Biochemist: The target is the chemotaxis protein CheW from Helicobacter pylori: MSNQLKDLFERQKEASAGSKQEDNEEVLQFIGFIIGDEEYAIPILNILEIVKPIGYTRVPETPNYVLGVFNLRGNVFPLISLRLKFGLKAEKQNKDTRYLVVRHNDQIAGFFIDRLTEAIRIKQTDIDPVPETLSDNNNLTYGIGKQNDRLVTILRVEEILKKDF

The starting design is a 93-residue minibinder: HIELSNKEMEEVLKAVKEVANGLVESYEKDEEKFYKEFDRMEKIFKNLKGTSESDLLDILVIFQIVVYAGLGPEGGSLLDFFKEFYLFIRDNQ

The predicted pose of the binder on its target:
């Protein structure tokens, strides 16, 4: 092991220890991604896998936002277009397209996303929540997070995964 | 840049998960094992130099998922370090 690499990590670890003195701040961890021109995020622990696009099979009589089902190592999951679920026009697959395999309780699905961005740490107090008592269309959004100059729409994975199809 | 095939990506992500789990299991418990796994993770990123930015990002994100699942907030310094290492590799392609 390189002593230089170990030294760099230990300096980074000491810097992180210094920031632990914030006493009432809950920091939440998300994975960010792009749909169209906007950035969205879901909690990091809802994500099982990231898959480069593979073939899927259309299932008749499902909503338009259900692109079909895909087979991941013998398990079949629905593939959901977040673009179509948000009422946007479909987007073409590109080199950055990924299936983001997500889980909530026993429900697993792939989200068709335009590209990943990165893990995002956002203080709970920097998220402006959207109350659940708004319309059903607002149930998909947990809130708007602000990090530096970025606005990120935080999604309710459990609401996206609800089986209405 | 070179895009990994689906099979190549699966093999790399399996290795990333194994090493990340090793880091989690040894974190602040077995310093020697920890830095052995740390070397392995560094080697994985170095061996992917020349790979597309999107493929490198997949590897970083899977690493982040495993470390956070195993260490929670205590893994922050480890997450920060390998994010900076990813940026270094990405920016020196």
């Amino acid at each position: 092991m390189s002593n230089q690499l170990k030294d760099l990590f230990e300096r980074q670890k000491e810097a992180s220890a210094g920031s632990k003195q914030e006493d009432n701040e809950e920091v939440l961890q998300f994975i960010g991604f792009i749909i169209g021109d906007e950035e969205y995020a879901i909690p990091i622990l809802n994500i099982l896998e990231i898959v480069k696009p593979i073939g899927y099979t259309r299932v008749p009589e499902t909503p338009n936002y259900v692109l079909g089902v895909f087979n991941l190592r013998g398990n079949v999951f629905p593939l959901i277009s977040l673009r179509l679920k948000f009422g946007l026009k479909a987007e073409k697959q590109n080199k950055d397209t990924r299936y983001l395999v997500v889980r909530h309780n026993d429900q697993i699905a792939g989200f068709f996303i335009d590209r990943l961005t990165e893990a995002i740490r956002i203080k709970q107090t920097d998220i402006d929540p959207v109350p659940e008592t708004l319309s059903d269309n607002n149930n998909l959004t947990y809130g708007i997070g602000k990090q530096n100059d970025r606005l990120v729409t935080i999604l309710r994975v459990e609401e996206i995964l609800k089986k209405d199809f | 840049h070179i895009e990994l095939s689906n099979k190549e990506m699966e093999e790399v992500l399996k290795a990333v998960k194994e090493v990340a789990n090793g880091l989690v299991e040894s974190y602040e418990k077995d310093e020697e094992k920890f830095y052995k796994e740390f070397d392995r993770m560094e080697k994985i990123f170095k061996n992917l130099k020349g790979t597309s930015e999107s493929d490198l990002l997949d590897i970083l994100v899977i690493f982040q998922i495993v470390v956070y699942a195993g260490l929670g907030p205590e893994g922050g310094s480890l997450l920060d370090f390998f994010k900076e290492f990813y940026l270094f590799i990405r920016d020196n392609q």

Where do they meet?

Structural biologist: Binder helices 2 and 4 surround Leu5 and Phe9 on CheW's N-terminal helix. Binder helix 3 covers a hydrophobic patch including CheW's Ile31, Ile50 and Leu116, flanked by salt bridges to its Lys52 and Arg98. All structures and binding outcomes here are computed, not measured. Each trial changes the best binder so far, the template.

Biochemist: Does Ser77Val strengthen, weaken or preserve binding?

Structural biologist: It preserves it, by this prediction. On helix 4, serine touches CheW's Lys13, while valine also reaches its Phe9, Gln12 and Ser16. The broader contact brings no evident benefit, so serine stays.

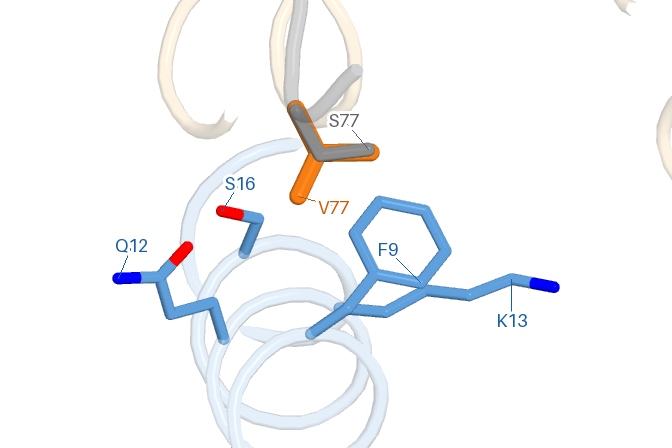
Ser77Val, with the old side chain gray, the new one orange, and target Phe9, Gln12, Lys13 and Ser16 blue. These views use one predicted model apiece and draw its polar contacts as dashes; the discussion ignores those that don't recur across predictions.

Biochemist: Is the Glu31Trp version a better binder than the template?

Structural biologist: No, it is predicted to be slightly poorer. The helix 2 glutamate sits near a like charge, CheW's Glu10, whereas tryptophan lies against target Phe9, Lys13 and Ser16. However, binder Glu28 loses its salt bridge to that lysine, which may outweigh the relief.

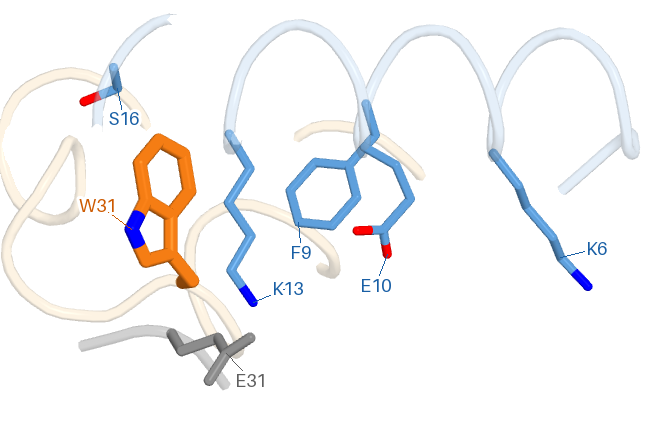
Glu31Trp beside target Phe9, Glu10, Lys13 and Ser16.

Biochemist: Is CheW bound less tightly after Ala69Lys with Phe81Ala?

Structural biologist: No, more tightly in the model, and both enter the template. On helix 3, Ala69 only grazes CheW's Leu45; lysine rests against it and hydrogen-bonds to the backbone of target Ile47. On helix 4, shrinking residue 81 gives up CheW's Leu5 but keeps its Leu8 and Phe9, and binder Met41 now meets Leu5. Neither change can be credited alone.

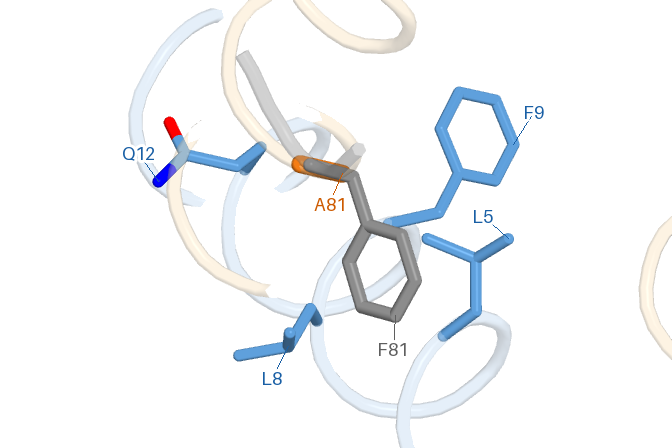
Phe81Ala beside target Leu5, Leu8, Phe9 and Gln12.

Biochemist: What does Leu13Lys do to binding?

Structural biologist: It leaves predicted binding about level, so leucine stays. On helix 1, leucine hardly reaches CheW's Ile50, while lysine hydrogen-bonds to that residue's backbone and forms a salt bridge with target Glu49. Binder Glu10 also comes near Glu49, and that repulsion may offset the gain.

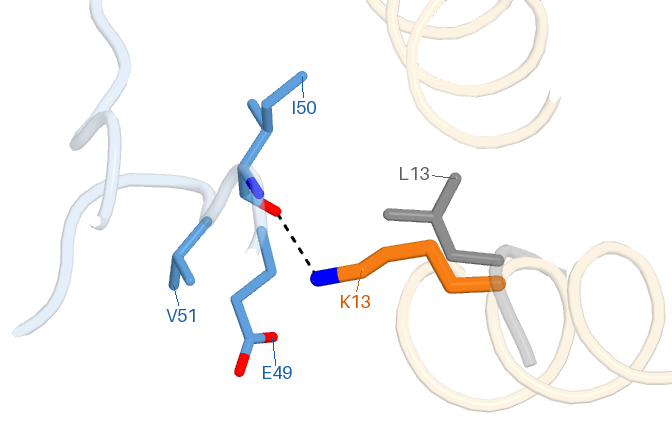
Leu13Lys beside target Glu49, Ile50 and Val51.

Biochemist: Does Val61Ile make a better binder?

Structural biologist: Yes, by this prediction, and it joins the template. This helix 3 position keeps its contacts with CheW's Ile31 and Ile50 and now reaches target Leu116. Isoleucine is one carbon larger and probably fills the hydrophobic patch more completely.

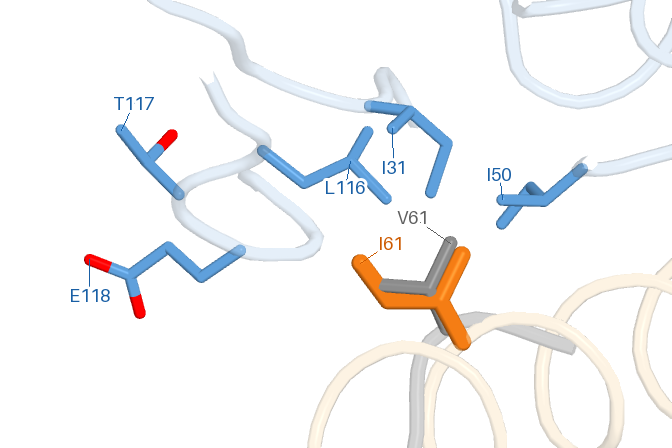
Val61Ile beside target Ile31, Ile50 and Leu116.

Biochemist: Does Ala81Gln loosen the hold on CheW?

Structural biologist: Yes, the modelled hold is looser, and alanine stays. Alanine touches CheW's Leu8 and Phe9, but glutamine finds no stable partner. The binder shifts position, and its Phe34 leaves target Phe9. A polar amide seems ill suited to these nonpolar neighbours.

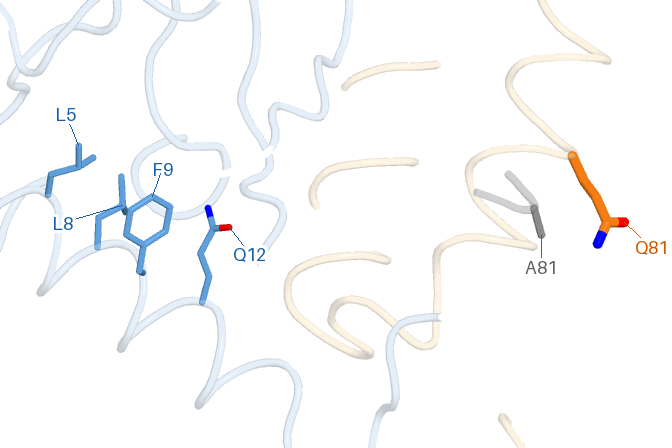
Ala81Gln beside target Leu5, Leu8, Phe9 and Gln12.

Biochemist: Does Leu57Met strengthen binding, weaken it or neither?

Structural biologist: It weakens predicted binding. On helix 3, leucine lies against CheW's Leu116 and Thr117, whereas methionine meets its Thr117 and Glu118. Trading a hydrophobic partner for a charged one plausibly explains the cost.

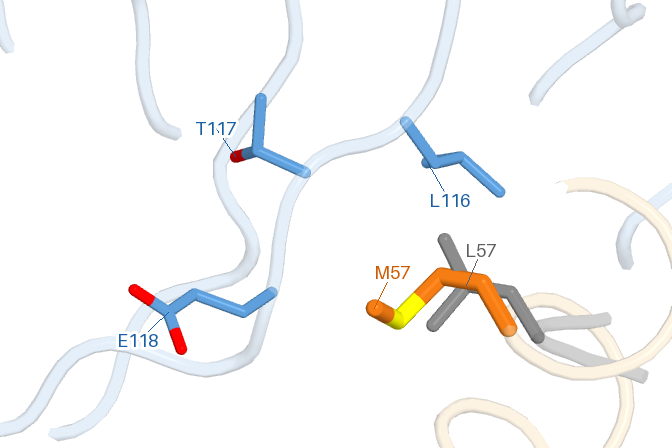
Leu57Met beside target Leu116, Thr117 and Glu118.

Biochemist: Is Phe38Leu with Ile62Val better than the template?

Structural biologist: No, slightly poorer in the model. On helix 2, leucine keeps the phenylalanine's contacts with CheW's Leu5, Lys6 and Phe9. On helix 3, Ile62 touches target Glu49 and Ile50, but valine only brushes Ile50. Both side chains shrink, and either could be responsible.

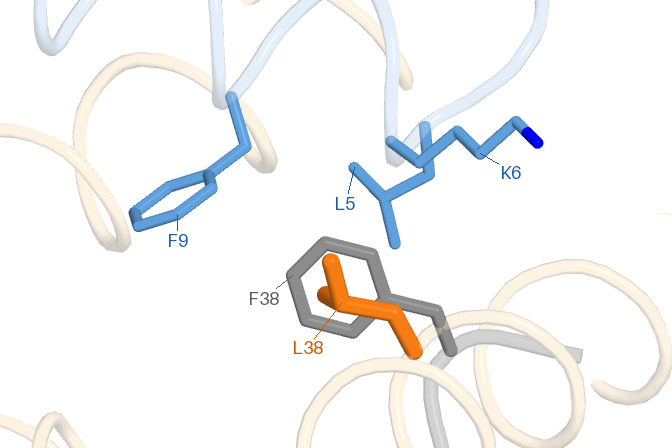
Phe38Leu beside target Leu5, Lys6 and Phe9.

Biochemist: Is CheW held less tightly after Phe38Leu with Gly76Asn?

Structural biologist: No, about equally tightly, as computed, so neither is kept. Residue 38 again retains its partners. On helix 4, glycine scarcely meets CheW's Arg121, while asparagine lies against it and forms a hydrogen bond. The changes may both be neutral, or they may cancel.

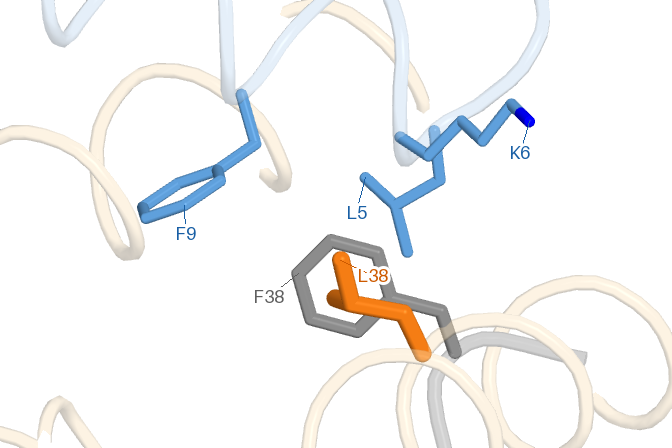
Phe38Leu with target Leu5, Lys6 and Phe9.

Biochemist: What is your estimate for Phe38Met?

Structural biologist: Weaker predicted binding. Methionine keeps CheW's Leu5 and Phe9 but loses its Lys6, and binder Tyr35 loses a hydrogen bond to target Glu10. A flexible chain may support this surface less well than the ring does in this template.

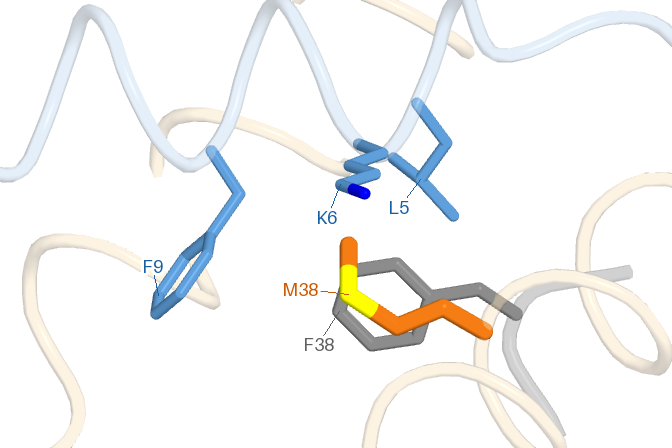
Phe38Met beside target Leu5, Lys6 and Phe9.

Biochemist: Does Tyr35Asp with Ala81Leu give a better binder?

Structural biologist: No, a poorer one is predicted. On helix 2, tyrosine touches CheW's Lys6 and Phe9 and hydrogen-bonds to its Glu10; aspartate keeps only Lys6, adding a salt bridge. Leu81 retains alanine's partners, and its backbone hydrogen-bonds to target Gln12. Losing the aromatic contact may be costly, but this trial cannot separate the changes.

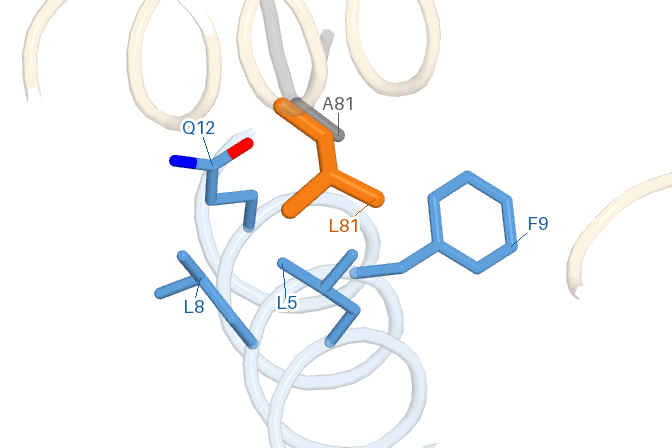
Ala81Leu beside target Leu5, Leu8, Phe9 and Gln12.

Biochemist: Is binding looser after Gly76Asn with Phe82Val?

Structural biologist: No, slightly tighter by prediction, and both enter the template. Asparagine again makes the hydrogen bond to CheW's Arg121 that glycine lacks. Further along helix 4, valine touches target Leu5, as phenylalanine does. The new bond is a plausible contributor, though its effect is not isolated.

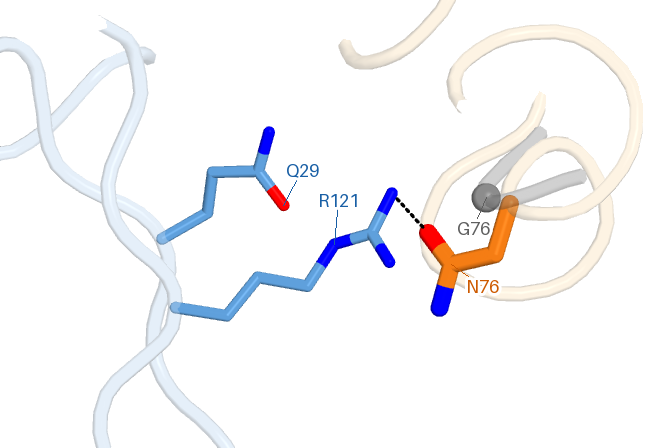
Gly76Asn beside target Gln29 and Arg121.

Biochemist: Does Phe38Met with Ala81Val strengthen, weaken or preserve binding?

Structural biologist: It preserves it in the model, and the template stands. Methionine again loses CheW's Lys6, while valine adds target Leu5 and Gln12 to alanine's contacts. Since Phe38Met alone does worse, valine may compensate, although the template also differs between those trials.

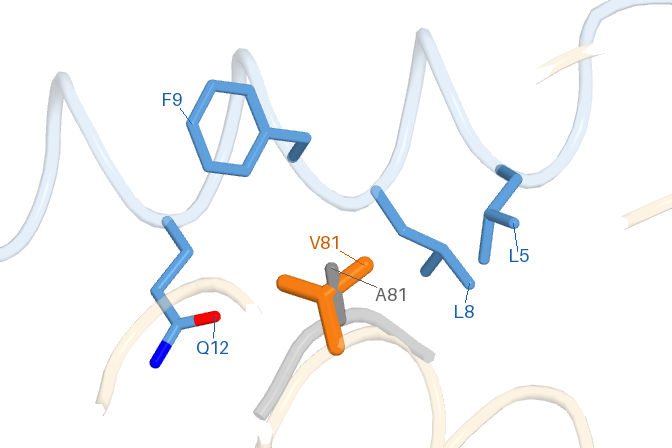
Ala81Val beside target Leu5, Leu8, Phe9 and Gln12.

Biochemist: Is the Ser77Glu version better?

Structural biologist: No, they are predicted to be on par. In this template serine already touches CheW's Phe9, Gln12 and Lys13, and glutamate adds a hydrogen bond to its Ser16. Such bonds compete with water, which may be why it adds little.

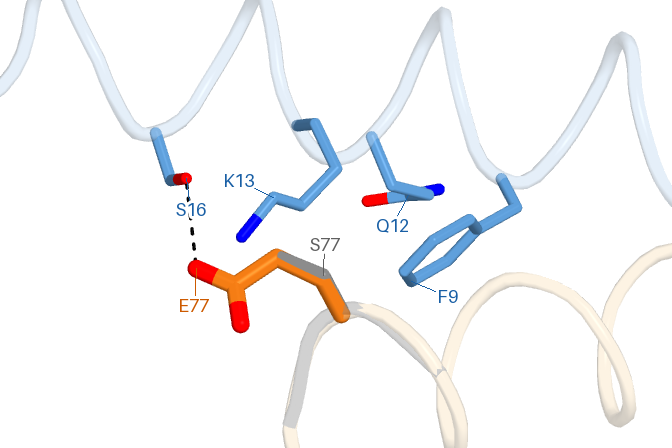
Ser77Glu beside target Phe9, Gln12, Lys13 and Ser16.

Biochemist: Is CheW bound less tightly after Ser54Asn?

Structural biologist: No, the computed binding is about equal, so serine stays. On helix 3, either residue touches CheW's Asp96 and hydrogen-bonds to it, suggesting that both small polar side chains do the same job.

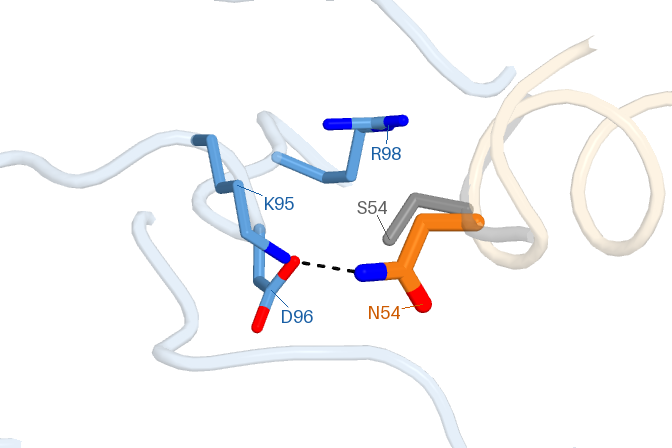
Ser54Asn beside target Lys95, Asp96 and Arg98.

Biochemist: How does Asp58Trp with Leu78Met affect binding?

Structural biologist: It weakens it, by this prediction. On helix 3, aspartate touches CheW's Ile50 and forms a salt bridge with its Arg98. Tryptophan spreads further, onto target Val51, Lys52 and Leu116, but forfeits the bridge, and binder Leu4 and Met9 lose hold of Lys52. On helix 4, residue 78 meets target Phe9 either way. The contacts point toward position 58 without proving it.

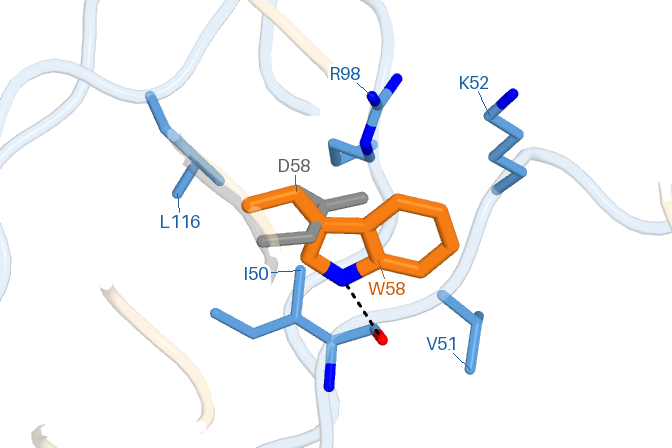
Asp58Trp beside target Ile50, Val51, Lys52, Arg98 and Leu116.

Biochemist: Is Gln64Asn with Asn76Tyr better than the template?

Structural biologist: No, they are on par in the model, so neither is kept. On helix 3, glutamine skims CheW's Ile44 and Ala119, while asparagine settles against Ala119. Tyr76 loses the hydrogen bond to target Arg121 but lies against that residue and CheW's Gln29, perhaps an even exchange.

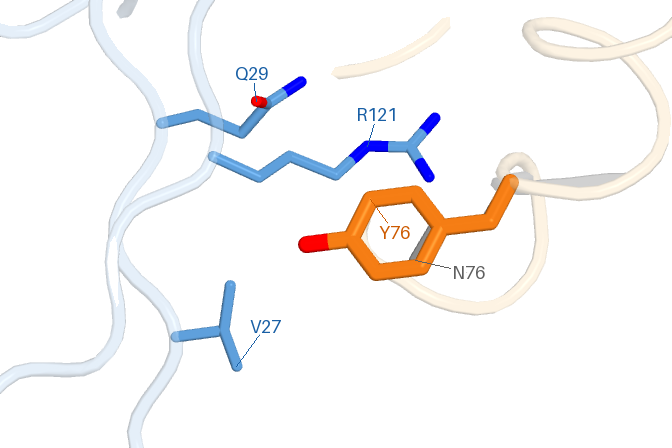
Asn76Tyr beside target Val27, Gln29 and Arg121.

Biochemist: Which design ranks best overall?

Structural biologist: The one carrying Val61Ile, Ala69Lys, Gly76Asn, Phe81Ala and Phe82Val. Its predicted binding is far better than the starting design's, and its interface is modelled with confidence.

Its sequence is: HIELSNKEMEEVLKAVKEVANGLVESYEKDEEKFYKEFDRMEKIFKNLKGTSESDLLDILIIFQIVVYKGLGPEGNSLLDAVKEFYLFIRDNQ

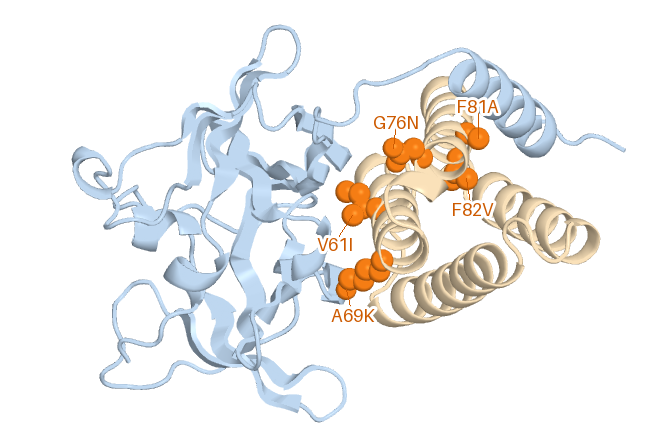
The whole final complex, with CheW pale blue, the binder pale orange and side chains that differ from the start as orange spheres.

Biochemist: What does this target want from a binder?

Structural biologist: The predictions favor branched hydrophobic side chains on helix 3, against CheW's Ile31, Ile50 and Leu116. The evidence is clearest for binder Ile61 and Leu57, and less direct for Ile62. Around them, the best design pairs its Asp58 with target Arg98, its Lys69 with the backbone of target Ile47 and its Asn76 with target Arg121, though support for each comes from paired changes.

Against CheW's N-terminal helix, the predictions favor aromatic residues at binder positions 35 and 38 and a small nonpolar one at 81. Binder positions 13, 54 and 77 tolerate the alternatives tried.

They argue against glutamine at binder position 81, methionine at 57 or on its own at 38, and, mildly, tryptophan at 31. Giving up binder Tyr35 or Asp58 also looks risky. Judge any new contact by what it displaces, because touching more of CheW often leaves predicted binding no better.